# Substitutions in a nanobody designed against anhydro-N-acetylmuramic acid kinase

Our target was anhydro-N-acetylmuramic acid kinase from Eubacteriales.

Target sequence: MEKIIQTPRLTLRPIRETDFETTYAYTGDLEGTRYMVFLPHKTPDEARKFLRAAAREWAKPHPGYFEFAVLLQGQHIGGVALTLCEEDGTSELGWILRRDHWGKGYATEAAQALVGFAREIGIQKLIAHCDHRNTGSYRVMEHLGMTLEKTGVRPYQEAGAPVAEYQYALTL

Starting nanobody, numbered sequentially rather than by an antibody scheme: EVQLVESGGGLVQAGGSLGLSCSASGLTDGANPNGWYRQAPGKQREFVARISSSDRTYYADTVKGRFTISRDNAKNTVYLQMNSLKPEDTAVYYCSSARFLYTAYWGQGTLVTVSS

Predicted starting complex, target first:
Amino acid sequence: MEKIIQTPRLTLRPIRETDFETTYAYTGDLEGTRYMVFLPHKTPDEARKFLRAAAREWAKPHPGYFEFAVLLQGQHIGGVALTLCEEDGTSELGWILRRDHWGKGYATEAAQALVGFAREIGIQKLIAHCDHRNTGSYRVMEHLGMTLEKTGVRPYQEAGAPVAEYQYALTL
Amino acid sequence: EVQLVESGGGLVQAGGSLGLSCSASGLTDGANPNGWYRQAPGKQREFVARISSSDRTYYADTVKGRFTISRDNAKNTVYLQMNSLKPEDTAVYYCSSARFLYTAYWGQGTLVTVSS
Repeated sequence: MEKIIQTPRLTLRPIRETDFETTYAYTGDLEGTRYMVFLPHKTPDEARKFLRAAAREWAKPHPGYFEFAVLLQGQHIGGVALTLCEEDGTSELGWILRRDHWGKGYATEAAQALVGFAREIGIQKLIAHCDHRNTGSYRVMEHLGMTLEKTGVRPYQEAGAPVAEYQYALTL
Repeated sequence: EVQLVESGGGLVQAGGSLGLSCSASGLTDGANPNGWYRQAPGKQREFVARISSSDRTYYADTVKGRFTISRDNAKNTVYLQMNSLKPEDTAVYYCSSARFLYTAYWGQGTLVTVSS
């Protein structure tokens, strides 16, 4: 599947294996991935495995995962993704940008474009998760019109204590 | 489609041991099972154990020293060896898998009952 999305400032295109160096720059960033359950990538090989799997999804007639490279004036600054859950028509949004591009509305702009893409392909409900301390992440969710649906527990502890997880939702 | 299937649950006496496994089907190269959670009746689902892509292991304090997580990537399978079981370990145990960067998949769960 080939999909390119234009926004006022951004181009979203299918992520590809050749994006390795710019992808690892943010997936391997310890500080930038502090609140991410499945990051950082500890080695370059982990980033390559992710890219190969994500590119293979794009090659399918019916992808179950859509990872877009987020480009600002041709510069790859992050990723935004839609993960399908076919059981109940629910899908999950996710995003990450390089830290030097935070605080400029790029995550909201990219995620808003994926809300539009989700409607186009017939998604009925979007969710997103974050660590309760990740105020930047849930502010993006609020700007998308998502509302807090439930509070759960992250799959890790901090200083021996449970960490709350926010789940936001948007009905399409 | 991704399906996670837990097995190995059952009834065991306190002080006993039980091994759980979780097999994945429909997963791609980037989405192997990597974690265990549990939910006792009337309680929130809680973290038990996780194994990272670099084989680092993490445990809830309540199970450290008694439970061991391991995996076999060739079989897309994650295991939980539970020793020195207590009645407080009674729960439905769920395995989890990361789907790429942002999403977890859950299994259906397997019931573990620890009798006194």

Every structure and binding effect described here was computed, and none was measured.

## 1. F100N

Let's begin in the binder's CDR3 with F100N, which gave far higher predicted affinity. Phe100 had rested against the target's Phe50, Ala53, Ala54, Glu57 and Tyr65. The smaller asparagine kept only Tyr65 and added a hydrogen bond to target Thr83. The pose also shifted, bringing binder Arg50 against target Gln157 and binder Phe47 against target Glu158. Perhaps the bulky ring had kept the nanobody from settling. This mutant became the template, our running best.

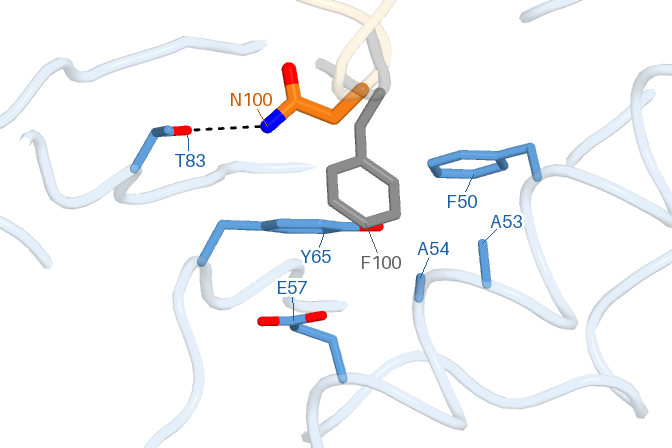
F100N, with the old side chain in gray, the new one in orange, and target residues including Phe50, Tyr65 and Thr83 in blue. In every panel, a dashed line is a polar contact in that particular model; only those that persist from model to model count as bonds in the text.

## 2. N34D, Y59F and Y102F

With one substitution in each CDR, N34D, Y59F and Y102F were predicted to be neutral, so the template stayed. Binder positions 34 and 59 still only grazed the target. Phe102 lost the tyrosine's hydrogen bond to target Glu67 but remained among Met36, Ala81, Gly94, Trp95 and Ile96. That suggested the ring mattered more than its hydroxyl in this largely nonpolar pocket.

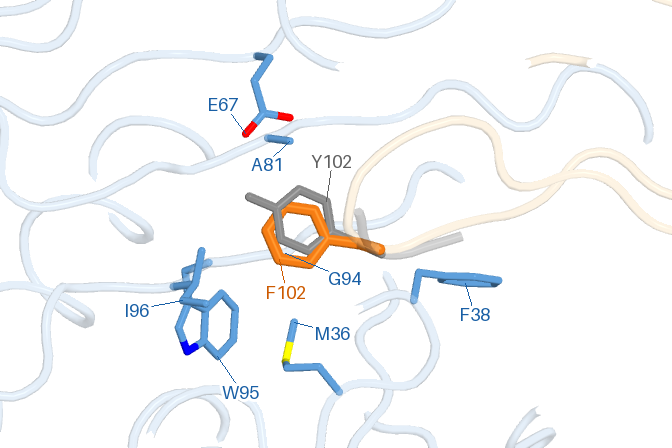
Y102F among target residues including Met36, Glu67, Trp95 and Ile96.

## 3. N100S

Back in CDR3, the N100S mutant was predicted to bind worse. Serine still touched the target's Tyr65, but the hydrogen bond to Thr83 was gone. Although serine is polar too, it may have been too small to fill the space between those two strand residues.

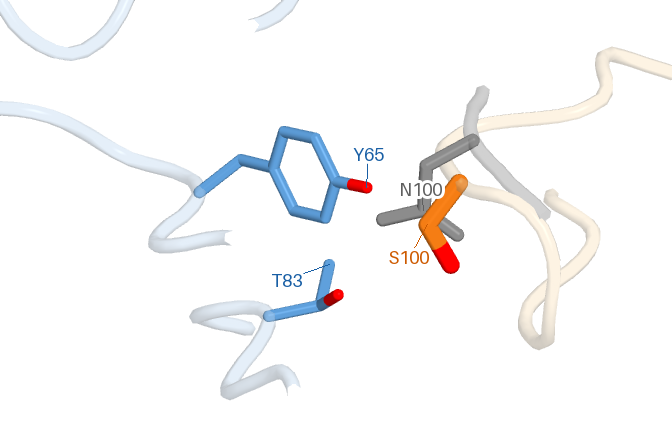
N100S beside target Tyr65 and Thr83.

## 4. Y59R

The CDR2 substitution Y59R was expected to reduce affinity. Tyr59 had only brushed the target's Ala159, and arginine found no lasting partner. The contacts did not explain this result, which is a reminder that a peripheral position is not always free to change.

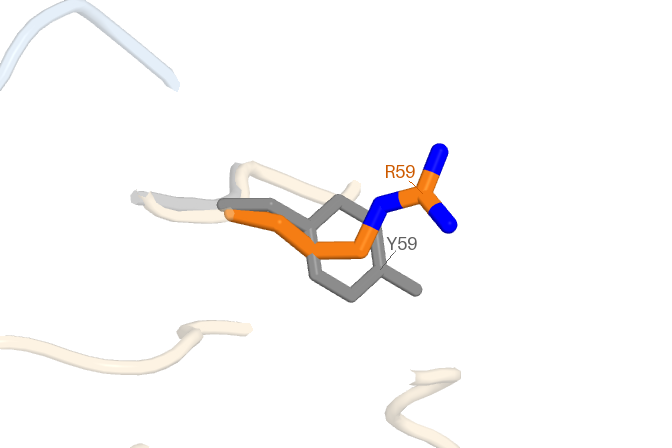
Y59R, with the old binder laid onto the new pose and no target residue near enough to draw.

## 5. S53Y and Y59E

Pairing S53Y with Y59E in CDR2 was predicted to be deleterious. Tyr53 leaned on target Glu46, which serine had scarcely reached, while Glu59 had no steady contact. Meanwhile, the binder's framework Phe47 traded target Gln157 and Glu158 for Pro155. Both charged replacements of Tyr59 had now fared poorly, though here we could not separate the effect from that of Tyr53.

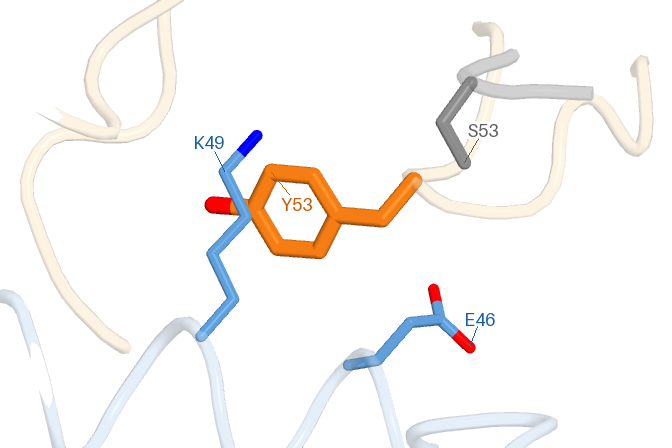
S53Y near target Glu46 and Lys49.

## 6. R99W, T103I and A104R

Next came R99W, T103I and A104R, all in CDR3, and predicted affinity was far lower. No reliable pose emerged, so we can only consider what was replaced. Binder Arg99 had hydrogen-bonded to the target backbone at Gly64 and Leu84. Binder Thr103 had sat against target Thr83 and Glu92, and binder Ala104 against target Phe38. Bulkier groups with different polarity plausibly disrupted the loop's fit, but no single substitution could be blamed.

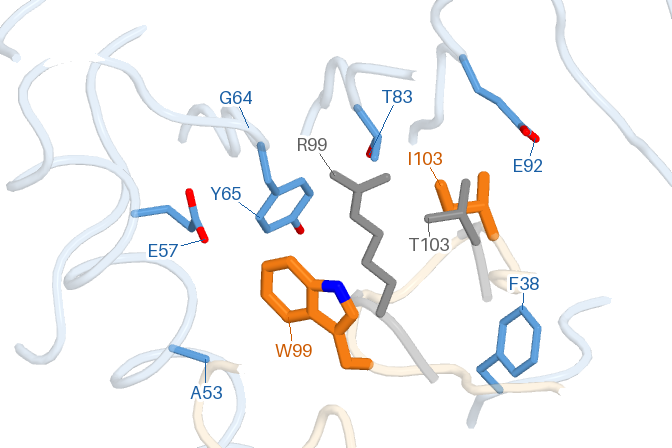
R99W and T103I with target residues including Gly64, Tyr65, Thr83 and Glu92.

## 7. N100H

What about histidine in CDR3? N100H lowered predicted affinity, even though it kept both the contact with target Tyr65 and the hydrogen bond to Thr83. So that bond alone was not enough. The neighboring binder Arg99 rearranged, and binder Asp29 lost its salt bridge to target Arg56, hinting that accommodating a ring here carried costs elsewhere.

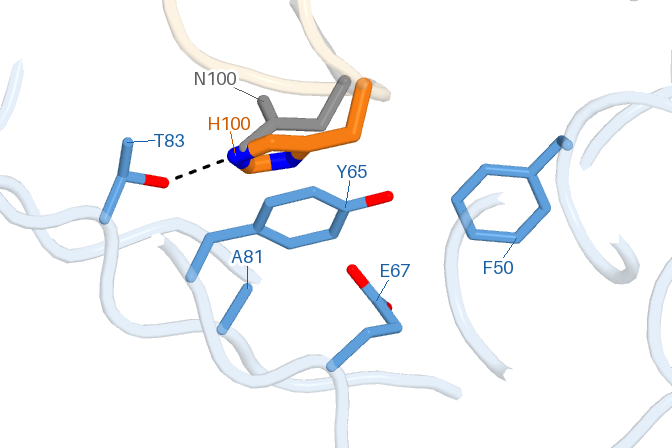
N100H with target Phe50, Tyr65, Glu67, Ala81 and Thr83.

## 8. D29S, S53Y and Y102S

A mutant spanning the three CDRs, with D29S, S53Y and Y102S, was predicted to bind far worse. It could not be placed on the target with confidence. Ser29 lacked the charge that had paired with target Arg56, and Ser102 lacked the ring that had filled the pocket by target Trp95. Since phenylalanine had been tolerated there, an emptied pocket was a tempting explanation, but the other two substitutions may have contributed.

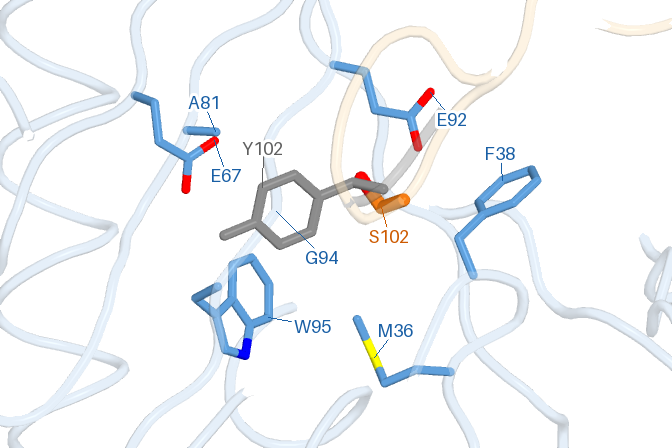
Y102S among target residues including Met36, Glu67, Ala81 and Trp95.

## 9. N34T and Y58I

Together, N34T in CDR1 and Y58I in CDR2 were expected to enhance affinity, and both entered the template. The old side chains had each just skimmed target Gln157. Ile58 still did, while Thr34 made no stable contact. Elsewhere, binder Ser52 gained a hydrogen bond to target Glu46, and the backbone of binder Ser53 gained one to target Lys49, although other bonds were lost. The benefit may have come indirectly, through how the loops sat.

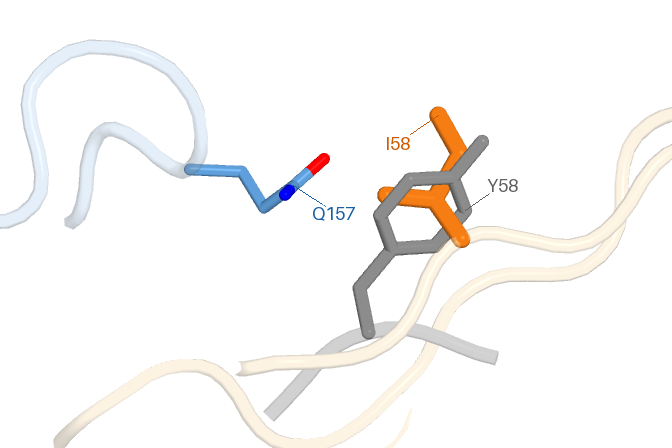
Y58I beside target Gln157.

## 10. G26F

G26F in CDR1 left predicted affinity about the same and was not kept. Neither glycine nor phenylalanine held a contact with the target. Some contacts shuffled elsewhere, but the added ring apparently had no target surface to bury itself against.

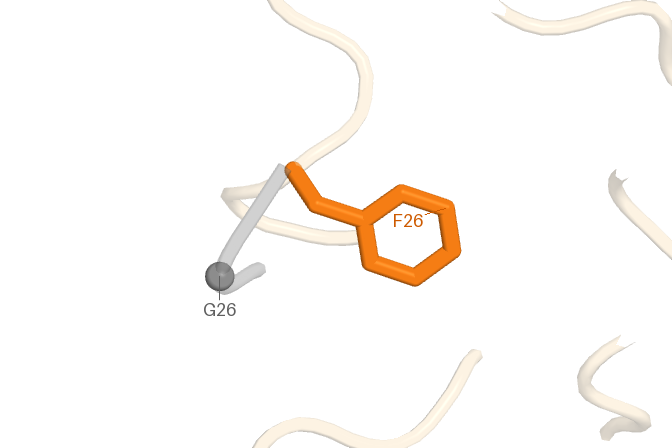
G26F, with the old binder superimposed on the new pose and no target residue close enough to show.

## 11. R50G, I58R and L101I

Combining R50G and I58R in CDR2 with L101I in CDR3 was predicted to be neutral, leaving the template unchanged. Binder positions 50 and 58 stayed at the fringe of target Gln157. Ile101 nestled against the target's Leu39 and Phe50 just as leucine had, consistent with a greasy patch that accepted either branched side chain.

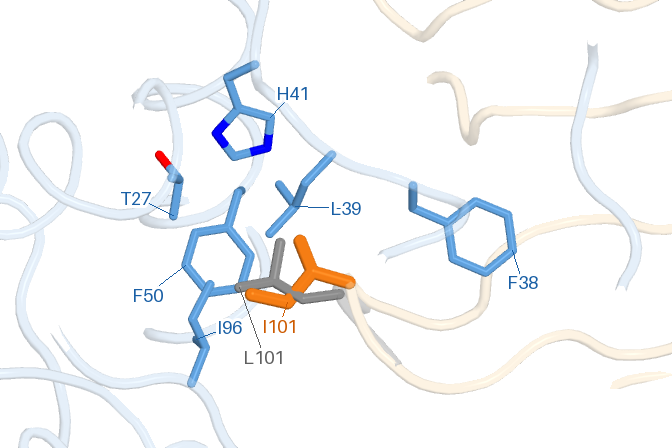
L101I with target residues including Leu39, Phe50 and Ile96.

## 12. S54R and R99Y

S54R in CDR2 with R99Y in CDR3 was predicted to be strongly deleterious. Arg54 lost serine's hydrogen bond to target Asp45, and the neighboring bonds from binder Ser52 and Ser53 disappeared too. Tyr99 lay against target Gly64, Tyr65 and Thr83 but, being uncharged, could not keep the salt bridge to Glu57. Polar contacts had thus given way at both ends of one target helix, and either loss could have mattered.

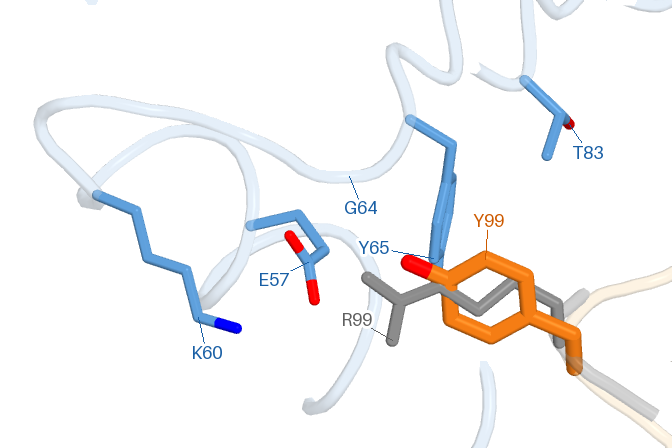
R99Y with target Glu57, Lys60, Gly64, Tyr65 and Thr83.

## 13. R50S, A98V and A104V

R50S in CDR2 with A98V and A104V in CDR3 was predicted to be beneficial, and all three joined the template. Notice that the short Ser50 hydrogen-bonded to target Gln157, which the long arginine had by then only grazed. Val98 stayed on target Phe38, while Val104 met target Pro155 instead of Phe38. Binder Tyr37 gained a hydrogen bond to the backbone of target Tyr156, and binder Thr103 gained one to target Thr83. A closer fit along the Pro155 loop seemed likely, with the credit belonging to the set.

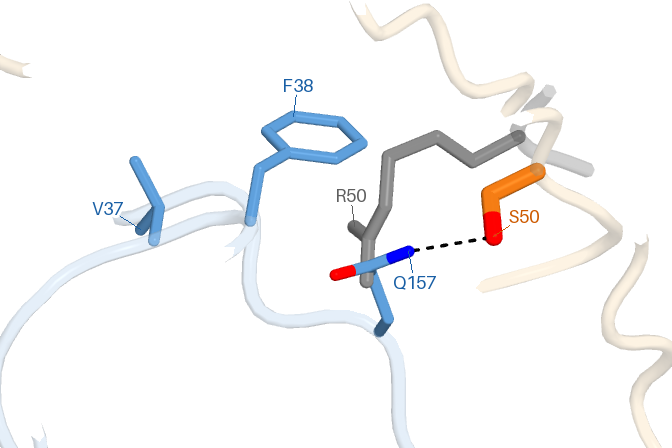
R50S near target Val37, Phe38 and Gln157.

## 14. G35M

With G35M in CDR1, predicted affinity was lower. Glycine had hardly reached target Phe38, whereas methionine pressed against both Phe38 and Gln157, so the added contacts did not account for the drop. One possibility was that a long side chain crowded a spot that already fitted.

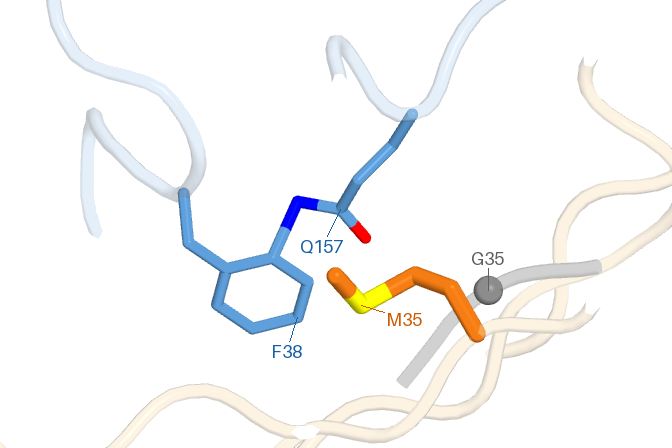
G35M beside target Phe38 and Gln157.

## 15. D29E, N100T and V104P

The mutant carrying D29E in CDR1 and N100T and V104P in CDR3 was predicted to bind worse. Glu29 sat more loosely on target Ala53, and Thr100 kept target Tyr65 but lost the hydrogen bond to Thr83. Pro104 touched target Val37 as well as Pro155, yet binder Thr103 next door also let go of Thr83. Proline restricts the backbone and might have distorted the loop, though its effect was not isolated.

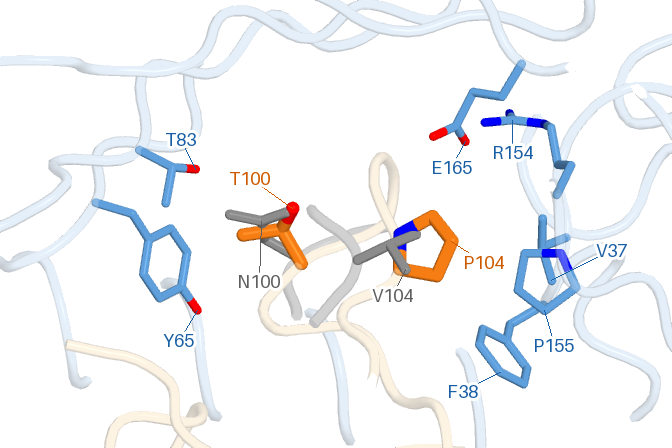
V104P and N100T with target residues including Val37, Tyr65, Thr83 and Pro155.

## 16. N100I

On its own, N100I in CDR3 was predicted to be neutral, and the template kept asparagine. Isoleucine gave up the hydrogen bond to target Thr83 but reached Phe50 as well as Tyr65, while the binder's framework Trp106 picked up target Val153. Evidently the bond was dispensable, perhaps because a nonpolar side chain of similar size could compensate through packing.

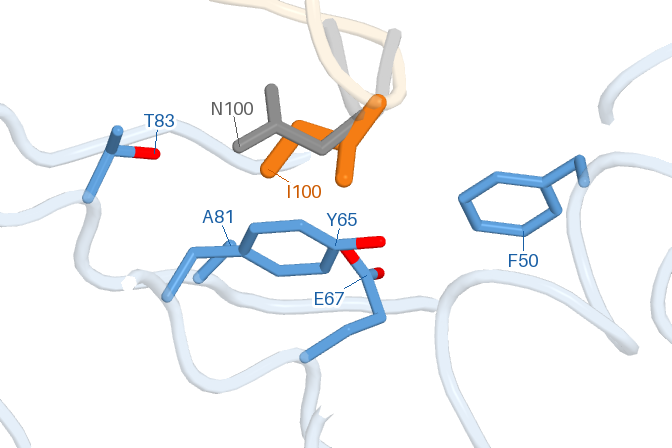
N100I with target Phe50, Tyr65, Glu67, Ala81 and Thr83.

## 17. V98A and N100F

V98A and N100F restored two starting residues in CDR3 and were expected to reduce affinity. Ala98 still touched target Phe38. Phe100 regained the target helix at Phe50, Ala53, Ala54 and Glu57 but lost the bond to Thr83, and binder Arg99 came off target Tyr65. This agreed with the earlier results for rings at position 100, although V98A may have shared the cost.

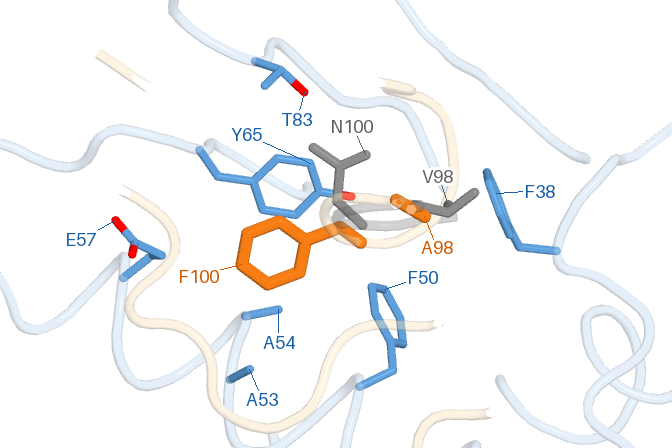
N100F and V98A with target residues including Phe38, Phe50, Tyr65 and Thr83.

## What the predictions favored

The best design was mutant 13, which carried N34T, R50S, Y58I, A98V, F100N and A104V. It was predicted to bind far better than the starting nanobody, with a confidently modelled interface.

Final sequence: EVQLVESGGGLVQAGGSLGLSCSASGLTDGANPTGWYRQAPGKQREFVASISSSDRTIYADTVKGRFTISRDNAKNTVYLQMNSLKPEDTAVYYCSSVRNLYTVYWGQGTLVTVSS

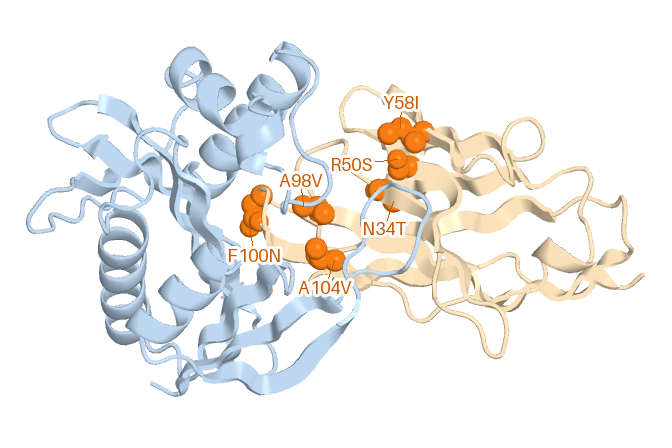
The whole final complex, with the target in pale blue, the binder in pale orange and side chains that differ from the start as orange spheres.

So what did this target want? The predictions favored an interface centered on CDR3. They pointed to an aromatic ring at binder position 102 for the target's Met36 and Trp95 pocket, and leucine or isoleucine at 101 for target Leu39 and Phe50. Flanking these, binder Arg99 offered a positive charge to target Glu57, and binder Thr103 hydrogen-bonded to target Thr83 and Glu92. Position 100 gave the clearest evidence: medium-sized asparagine or isoleucine suited it, while serine and the rings tested fared worse.

Around that core, the predictions favored small polar binder residues at 50, 52 and 54, facing target Gln157, Glu46 and Asp45 respectively, and valines at 98 and 104 against target Phe38 and Pro155. Binder Thr34 and Ile58 helped as a pair, and framework Tyr37 and Phe47 lined the target's Pro155 loop. These preferences were less certain, since they rested on grouped substitutions or on contacts alone.

As for what to avoid, methionine at binder position 35 and arginine at 59 each lowered predicted affinity alone. The steepest losses came in combinations that replaced the binder's Arg99 or removed its ring at 102, so the predictions favored preserving both.